Scientist: The target is a nucleotidyltransferase domain-containing protein from Nitrospirota, possibly just one domain of it. Its sequence is: MQITKIDLRKYKKYWKEEALRSEVKKEKLRKDALKTAERLKDILIKNFSVKKIVIFGSVLQKGDFDENSDIDLAVEGLPKNAFFTALARLIMESPFEVDLKPIEDTSDLLRKRISQGKILYEKRNDS

The binder is a 125-residue nanobody, numbered sequentially rather than by an antibody scheme. It starts as: EVQLVESGGGVVQPGGSLRLSCAASGFTLSSYDMYWYRQAAGIERELIAAIKRDGNTYYVDSVKGRFTISRDNSENTMYLQMNSLRAEDTGLYYCARKGLSIGDGGEGGDYVISWGQGTLVTVSS

In silico complex, binder last:
Amino acid sequence: MQITKIDLRKYKKYWKEEALRSEVKKEKLRKDALKTAERLKDILIKNFSVKKIVIFGSVLQKGDFDENSDIDLAVEGLPKNAFFTALARLIMESPFEVDLKPIEDTSDLLRKRISQGKILYEKRNDS
Amino acid sequence: EVQLVESGGGVVQPGGSLRLSCAASGFTLSSYDMYWYRQAAGIERELIAAIKRDGNTYYVDSVKGRFTISRDNSENTMYLQMNSLRAEDTGLYYCARKGLSIGDGGEGGDYVISWGQGTLVTVSS
């Protein structure tokens, strides 16, 4: 009797836990984060005069991106007085946590992580 | 399970101060980036301050220098110290966390913002 009356909400909790354990689900989350990062790149280009955008960190590594991970972006050419305005806009548009770093003002350790990243955008110099 | 409870709002005169609290349960607050939003009547919620997991803080220009976000990990509580309050600071203040919520149907959950109920701040002479 009790089992036949199991609330679908309790079953929903079970499926949530099952989904979070799946490597397939982690890869879907990573791919969704990459799609989001492309949108965030477009926002930065359209609304802020950035020279370069690099994505780095766990989003680039299969198996490393999970529910507690953020999209790590580094930008060049974003003035300090526009930094939080840009970050706030990205946060508002992203379902994922977003971390934004200015390339011009990074520690040696952070610069190494950024150099291992992927360039999403780089403004071309005229020839 | 994830719960955020804001408190500390009230009525204050311009130039006054208030300290808002955001008590968290169901998760470790220091493991997440945490946010303060506010909502004035007839306006969408706006992000005003953030504290990152690494301890760095960020503020929109309209509150920078007047508001200070902080946290107390032993109490699992985030704070917003609001000084030099102005009429335009009037609104409903929410704390927030982002994170994956398990959804229906067996596919991974939706990535959502977890909110509290909000605490009302009124700056009026």

What is the site like?

Colleague: It spans helices, a short strand and neighbouring loops, with both charged and hydrophobic side chains. Everything said here about structures and binding outcomes comes from computation, not measurement. The starting nanobody has no reliably predicted position on the target. Each trial is compared with the best variant so far, the working design.

Scientist: Is the effect of K52Q on affinity positive, negative, or null?

Colleague: Negative, by prediction. Glutamine keeps a polar side chain at this CDR2 position but gives up lysine's positive charge. That charge may matter, though neither version docks clearly enough to identify a partner. The binder keeps Lys52.

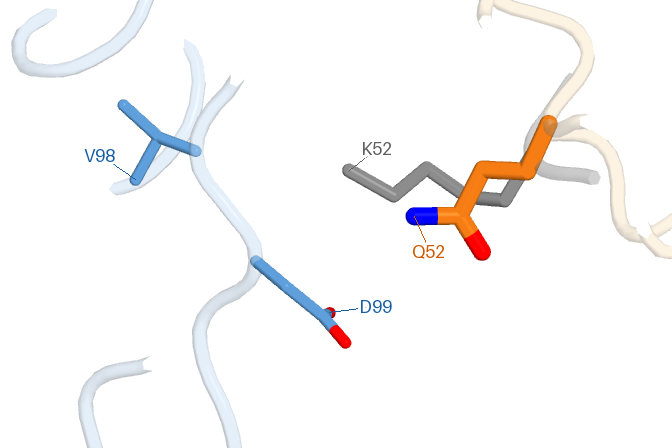
K52Q is shown near target Val98 and Asp99, with the old side chain gray, the new one orange and target residues blue. Throughout, dashed lines are the polar contacts of just the one model drawn; the discussion ignores those that don't recur across predictions.

Scientist: How does Y32T+D104W change affinity for the target?

Colleague: It probably leaves predicted affinity about the same. CDR1 trades an aromatic ring for a small polar group, while CDR3 trades an acid for a bulky ring. The binding mode stays uncertain, and the mutations could be individually neutral or could cancel. Neither is kept.

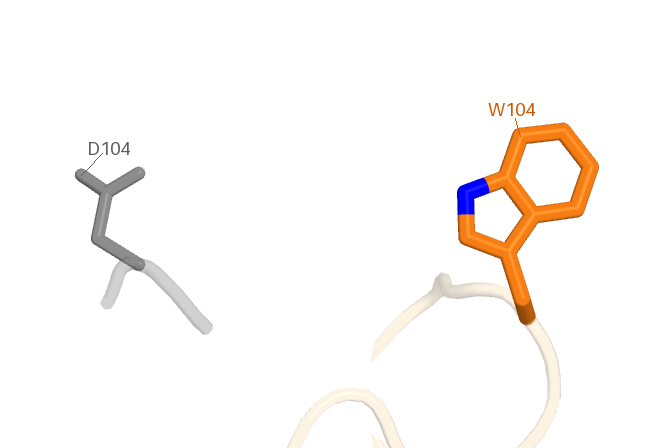
D104W is shown with the old binder laid onto the new pose and no target residue near enough to draw.

Scientist: True or false: D33F strengthens binding to the target.

Colleague: False; modelled binding is essentially unchanged. Phenylalanine replaces a negative charge in CDR1 with a hydrophobic ring that has no polar group. That exchange does not settle the nanobody onto the target, and the working design stays as it is.

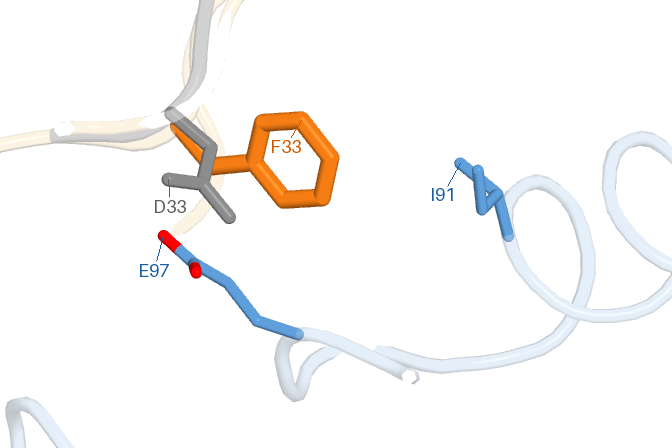
D33F appears beside target Ile91 and Glu97, with the old binder superimposed on the new pose.

Scientist: Good or bad for binding: Y35R?

Colleague: Bad, the prediction says. This CDR1 position exchanges a flat ring and its hydroxyl for a flexible, positively charged chain. The ring may offer better packing, but without a trustworthy pose that is only an inference. Binder Tyr35 stays.

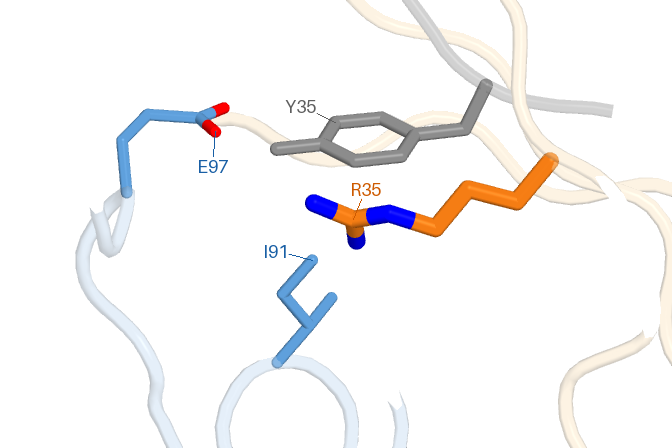
Y35R is shown with target Ile91 and Glu97.

Scientist: Is the effect of L100R positive, negative, or null?

Colleague: Roughly null for computed affinity. Turning a hydrophobic CDR3 residue into a charged one is a substantial chemical change, but both versions lack a dependable placement. The tie therefore says little about what a formed interface would tolerate. The binder retains Leu100.

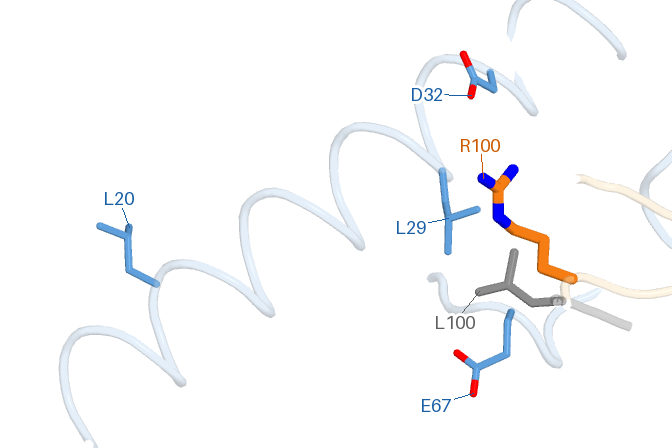
L100R is shown with target Leu20, Leu29, Asp32 and Glu67.

Scientist: What does R53L do to affinity?

Colleague: It is predicted to lower it. Leucine removes a positive charge and hydrogen-bond donors from CDR2. Together with K52Q, this suggests that the loop benefits from basic residues, although no contacts can be assigned to support the idea. Binder Arg53 remains.

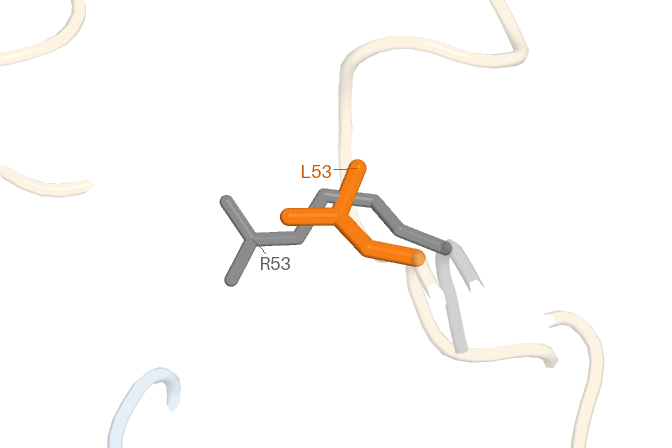
R53L is shown with the old binder overlaid on the new pose and no target residue within drawing range.

Scientist: True or false: K98H strengthens binding.

Colleague: False; predicted binding gets weaker. At the base of CDR3, histidine is shorter and more rigid than lysine, and usually uncharged. Lost reach or lost charge could be responsible, but the docking is too uncertain to tell. The binder keeps Lys98.

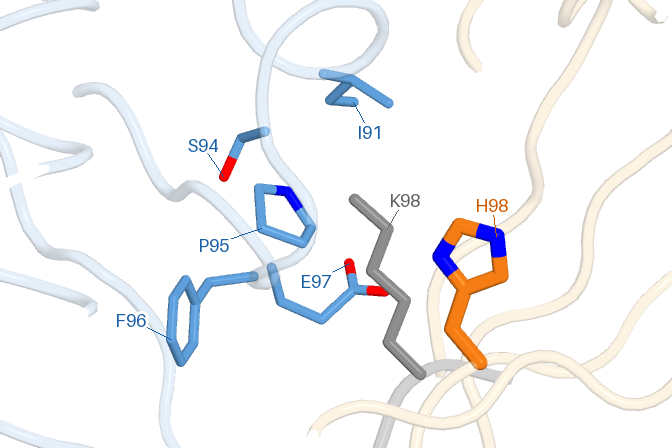
K98H is shown among target Ile91, Ser94, Pro95, Phe96 and Glu97.

Scientist: Is I102Y good or bad for binding?

Colleague: Bad, as modelled. A compact, branched hydrophobic residue in CDR3 becomes a larger aromatic one with a polar tip. Neither variant has a well-defined interface, so contacts cannot explain the decline. Binder Ile102 is retained.

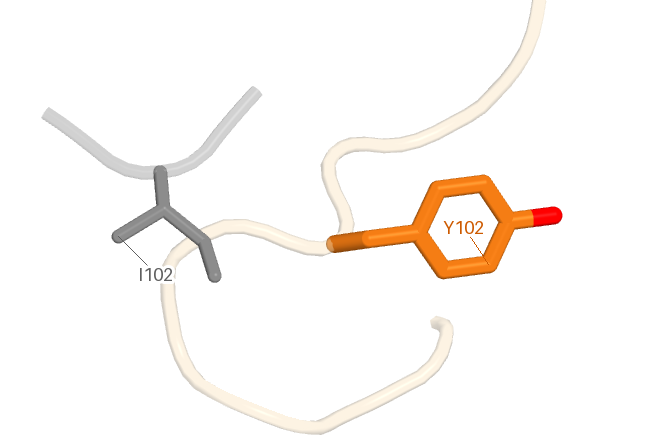
I102Y is shown with the old binder laid onto the new pose, without any target residue close enough to include.

Scientist: And Y58T: positive, negative, or null?

Colleague: Negative for expected affinity. Threonine preserves a hydroxyl in this part of CDR2, but holds it much closer to the backbone and has no ring. Tyrosine's reach or surface may be useful, though the orientation on the target is unresolved. Binder Tyr58 stays.

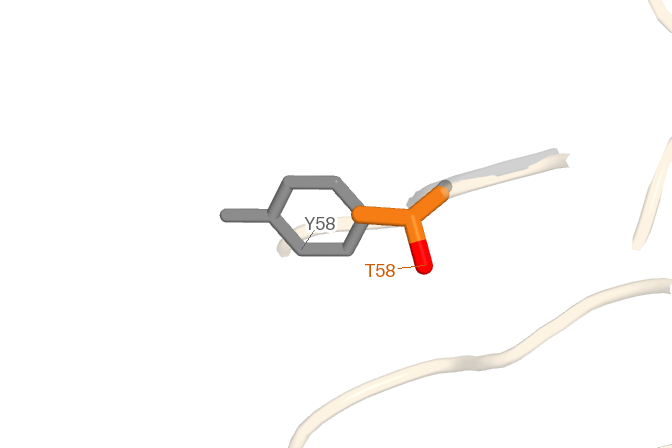
Y58T appears with the old binder superimposed on the new pose and no target residue near enough to show.

Scientist: How does D104R+G106E change affinity?

Colleague: Probably very little, going by the prediction. One CDR3 charge flips from negative to positive, while a nearby flexible glycine becomes an acid. Rearranging the loop's charges this way produces no convincing pose, and neither mutation is carried forward.

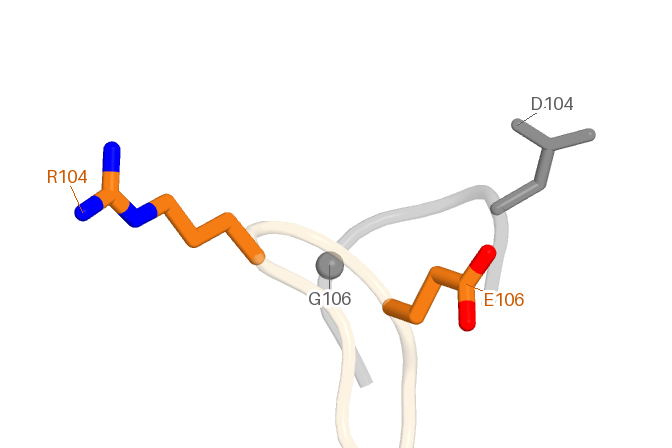
D104R+G106E is shown with the old binder overlaid on the new pose and no target residue in drawing range.

Scientist: True or false: D54A+E107R strengthens binding.

Colleague: False; computed binding weakens. The pair removes an acid from CDR2 and turns one in CDR3 into a base. With placement still uncertain, neither can be singled out, but simply making the nanobody more positive does not appear to help. The starting sequence remains the working design.

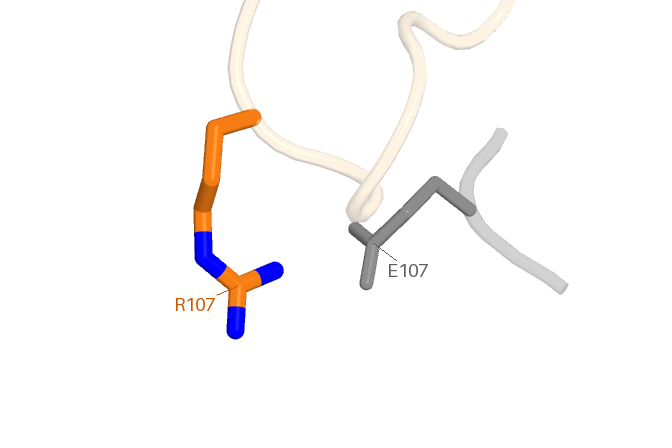
E107R is shown with the old binder laid onto the new pose and no target residue close enough to appear.

Scientist: Good or bad for binding: D33N+G109I?

Colleague: Good, with a large predicted gain. Where there was no reliable pose, there is now a defined interface. In CDR1, binder Asn33 rests against target Glu97 and hydrogen-bonds to it. In CDR3, binder Ile109 lies against target Leu29. Both mutations enter the working design.

Scientist: Why might those side chains suit the site?

Colleague: Aspartate would tend to repel a glutamate, whereas the similarly sized asparagine can donate a hydrogen bond to it. D33F also removed the charge, but supplied no donor, which may be why it made no difference. Isoleucine adds hydrophobic surface that glycine lacks. These are inferences, and the trial cannot divide the credit.

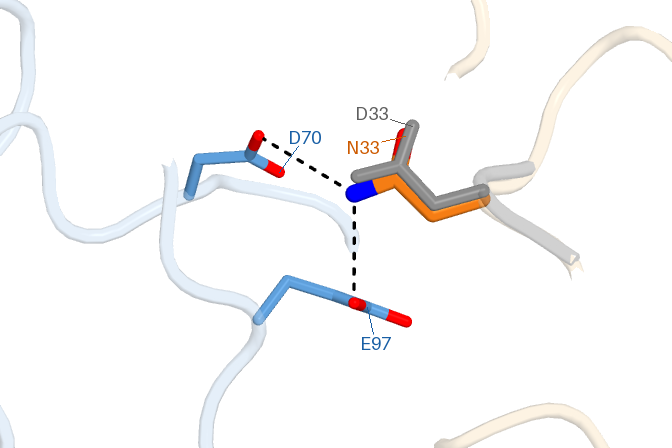
D33N is shown with target Asp70 and Glu97.

Scientist: Is the effect of I102F+I109G on affinity positive, negative, or null?

Colleague: Negative, in the model. Binder Ile102 had leaned on target Lys25, and binder Ile109 on target Leu29; neither replacement keeps a consistent contact. Elsewhere, binder Lys98 loses its hydrogen bond to the backbone of target Phe96. Binder Tyr111 gives up a hydrogen bond to target Asp32, instead touching target Glu67 and bonding to its backbone.

The isoleucines plausibly help seat CDR3 against the helix, though their effects are not separated. A pose survives with glycine back at binder position 109, which hints that Asn33 contributes in its own right. The working design keeps both isoleucines.

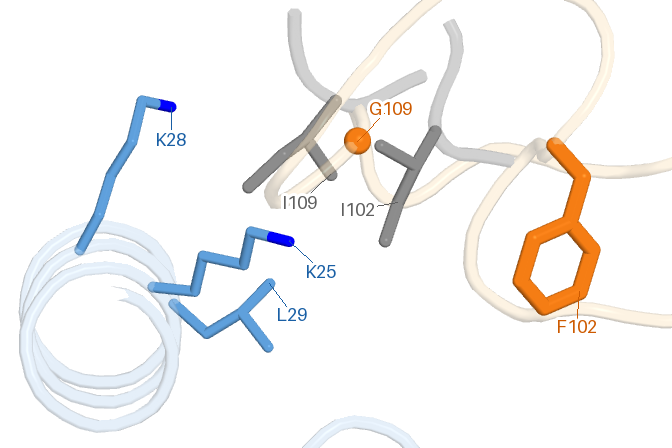
I102F+I109G is shown with target Lys25, Lys28 and Leu29.

Scientist: How does G99N change affinity for the target?

Colleague: It probably raises it, according to the prediction. Neither glycine nor asparagine at this CDR3 position touches the target consistently, so the differences lie elsewhere. Binder Lys52 gains a salt bridge to target Asp70 and contact with target Asp99, to which binder Tyr58 now hydrogen-bonds. Meanwhile, binder Arg53 loses its salt bridge to target Asp70, and binder Leu47 and Lys98 stop packing against target Ile91.

Asparagine may restrict the loop's flexibility and shift how the nanobody sits, but the contacts do not establish a cause. G99N is carried forward.

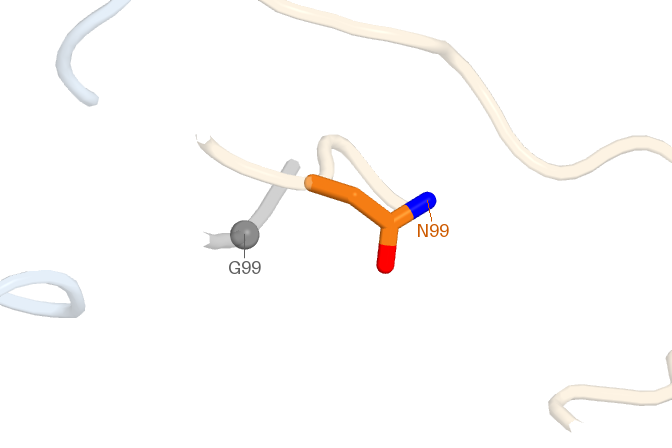
G99N is shown with no target residue near enough to draw.

Scientist: True or false: K52F strengthens binding to the target.

Colleague: False; predicted binding gets far weaker. Binder Lys52 makes a salt bridge with target Asp70, hydrogen-bonds to the backbone of target Val98 and lies against target Asp99. Phenylalanine keeps only the Asp99 contact. Binder Tyr58 also loses its hydrogen bonds to target Asp99 and Lys101, and binder Ile109 leaves target Pro95.

Binder Arg53 picks up the salt bridge to target Asp70, but that does not rescue the variant. Since glutamine also fared worse, the likely preference is for a positively charged donor at position 52 itself. The lysine stays.

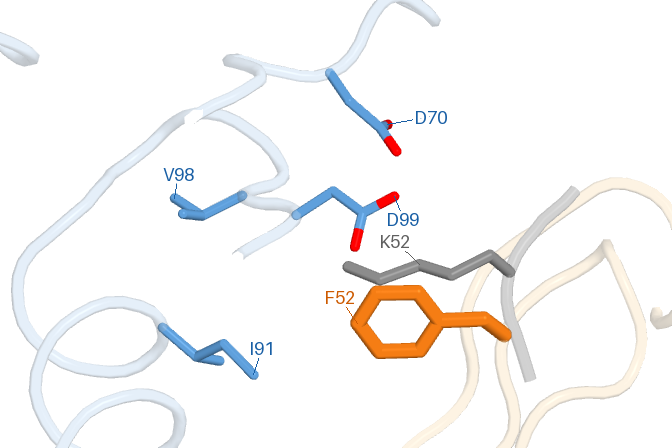
K52F is shown with target Asp70, Ile91, Val98 and Asp99.

Scientist: Good or bad for binding: N56D?

Colleague: Good, by prediction. In CDR2, binder Asn56 only grazes target Lys101, whereas aspartate forms a salt bridge with it. The side chains are nearly the same shape, so charge is the likely reason. The new acid also sits near target Asp99, a possible repulsion, but the attraction seems to outweigh it. N56D joins the working design.

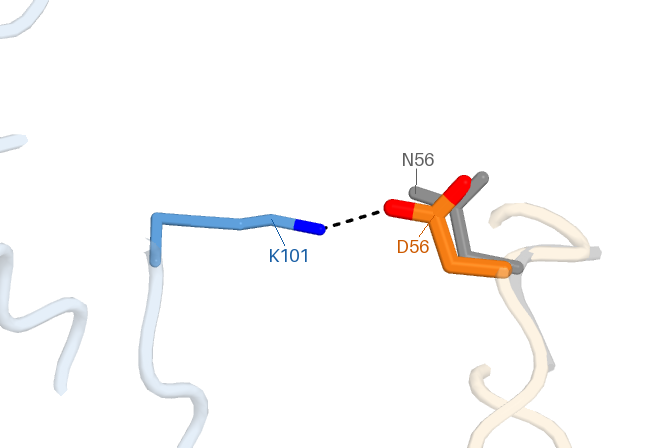
N56D is shown beside target Lys101.

Scientist: With Asp56 in the binder, is the effect of K52F positive, negative, or null?

Colleague: Strongly negative for modelled affinity. The lysine's salt bridge to target Asp70 and hydrogen bond to the target Val98 backbone disappear again. The ring touches target Leu87 as well as Asp99, binder Arg53 pairs with target Asp70, and binder Ile109 gains contact with target Leu29.

However, binder Asn33 loses a hydrogen bond to target Asp70, and binder Tyr58 loses those to target Asp99 and Lys101. Extra hydrophobic contact apparently cannot replace this polar network. The working design keeps Lys52.

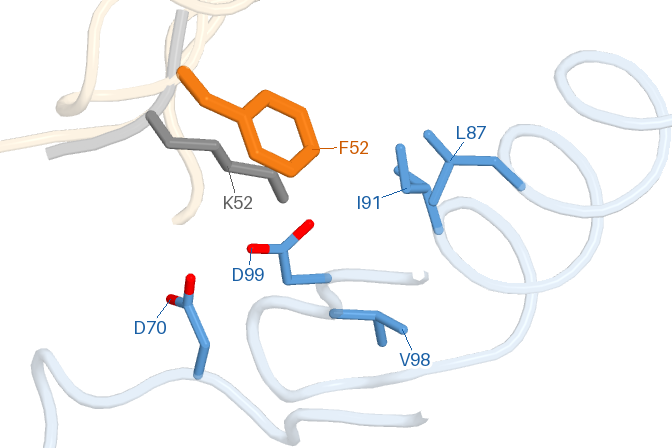
K52F is shown among target Asp70, Leu87, Ile91, Val98 and Asp99.

Scientist: How does Y58I change affinity?

Colleague: It is expected to lower it sharply. Binder Tyr58 nestles against target Phe83, Phe84 and Leu87 while hydrogen-bonding to target Asp99 and Lys101. Isoleucine retains only the Phe84 and Leu87 contacts. Binder Asp56 also loses its salt bridge to target Lys101, binder Ile109 leaves target Pro95, and binder Tyr111 loses its bond to the target Met92 backbone.

New contacts fail to compensate: binder Leu47 meets target Ile91, binder Ile102 meets target Lys25, and binder Lys52 forms a salt bridge with target Asp99. Tyrosine seems to suit this position because it spans a hydrophobic helix face and a polar strand, which neither isoleucine nor the earlier threonine is likely to manage. The mutation is not kept.

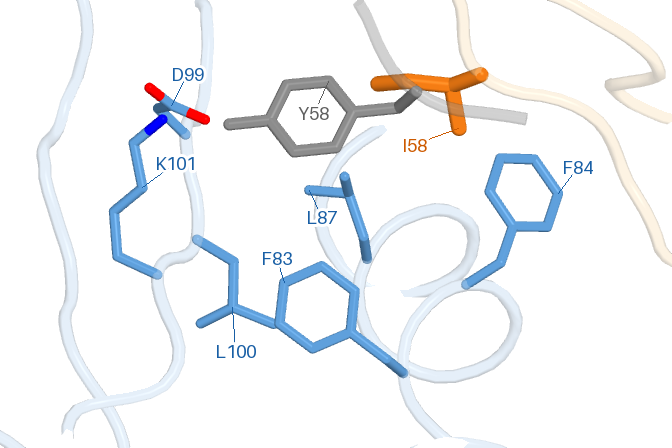
Y58I is shown with target Phe83, Phe84, Leu87, Asp99, Leu100 and Lys101.

Scientist: Which design ranks best overall?

Colleague: The one carrying D33N+N56D+G99N+G109I. It is predicted to bind far better than the start, with a confidently modelled interface. Its sequence is: EVQLVESGGGVVQPGGSLRLSCAASGFTLSSYNMYWYRQAAGIERELIAAIKRDGDTYYVDSVKGRFTISRDNSENTMYLQMNSLRAEDTGLYYCARKNLSIGDGGEGIDYVISWGQGTLVTVSS

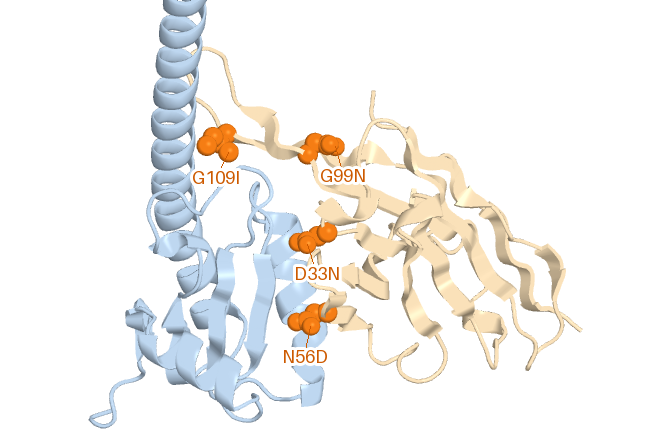
The whole final complex is shown with the target pale blue, the binder pale orange and the side chains that differ from the start as orange spheres.

Scientist: So what does this target want from a binder?

Colleague: Around target Asp70 and Glu97, the predictions favor hydrogen-bond donors and a well-placed positive charge. Binder Asn33 bonds to both acids, and binder Tyr35 bonds to Glu97 while covering target Ile91. Binder Lys52 links target Asp70 to the Val98 backbone, and binder Lys98 reaches the backbone of target Ile91, Ser94 and Phe96. Opposite target Lys101, they favor an acid at binder position 56.

On the hydrophobic face formed by target Phe83, Phe84 and Leu87, they favor binder Tyr58, with both its ring and its hydroxyl. The nanobody's framework residues Leu47 and Val60 also meet target Phe84, though no trial tests them.

In CDR3, the binder's aliphatic Leu100, Ile102 and Ile109 together cover target Leu29, Pro95 and Phe96, while binder Tyr111 bonds to the target Met92 backbone. Asparagine is favored over glycine at binder position 99, apparently for an indirect reason.

Scientist: And what should a designer avoid?

Colleague: The predictions argue against trading away the binder's lysines at 52 and 98 or its tyrosines at 35 and 58. More tentatively, they disfavor an acid at binder position 33 and aromatic bulk at 102. Adding positive charge to the loops shows no benefit by itself here. What they favor is a charge or donor that reaches a specific partner, with hydrophobic packing alongside it.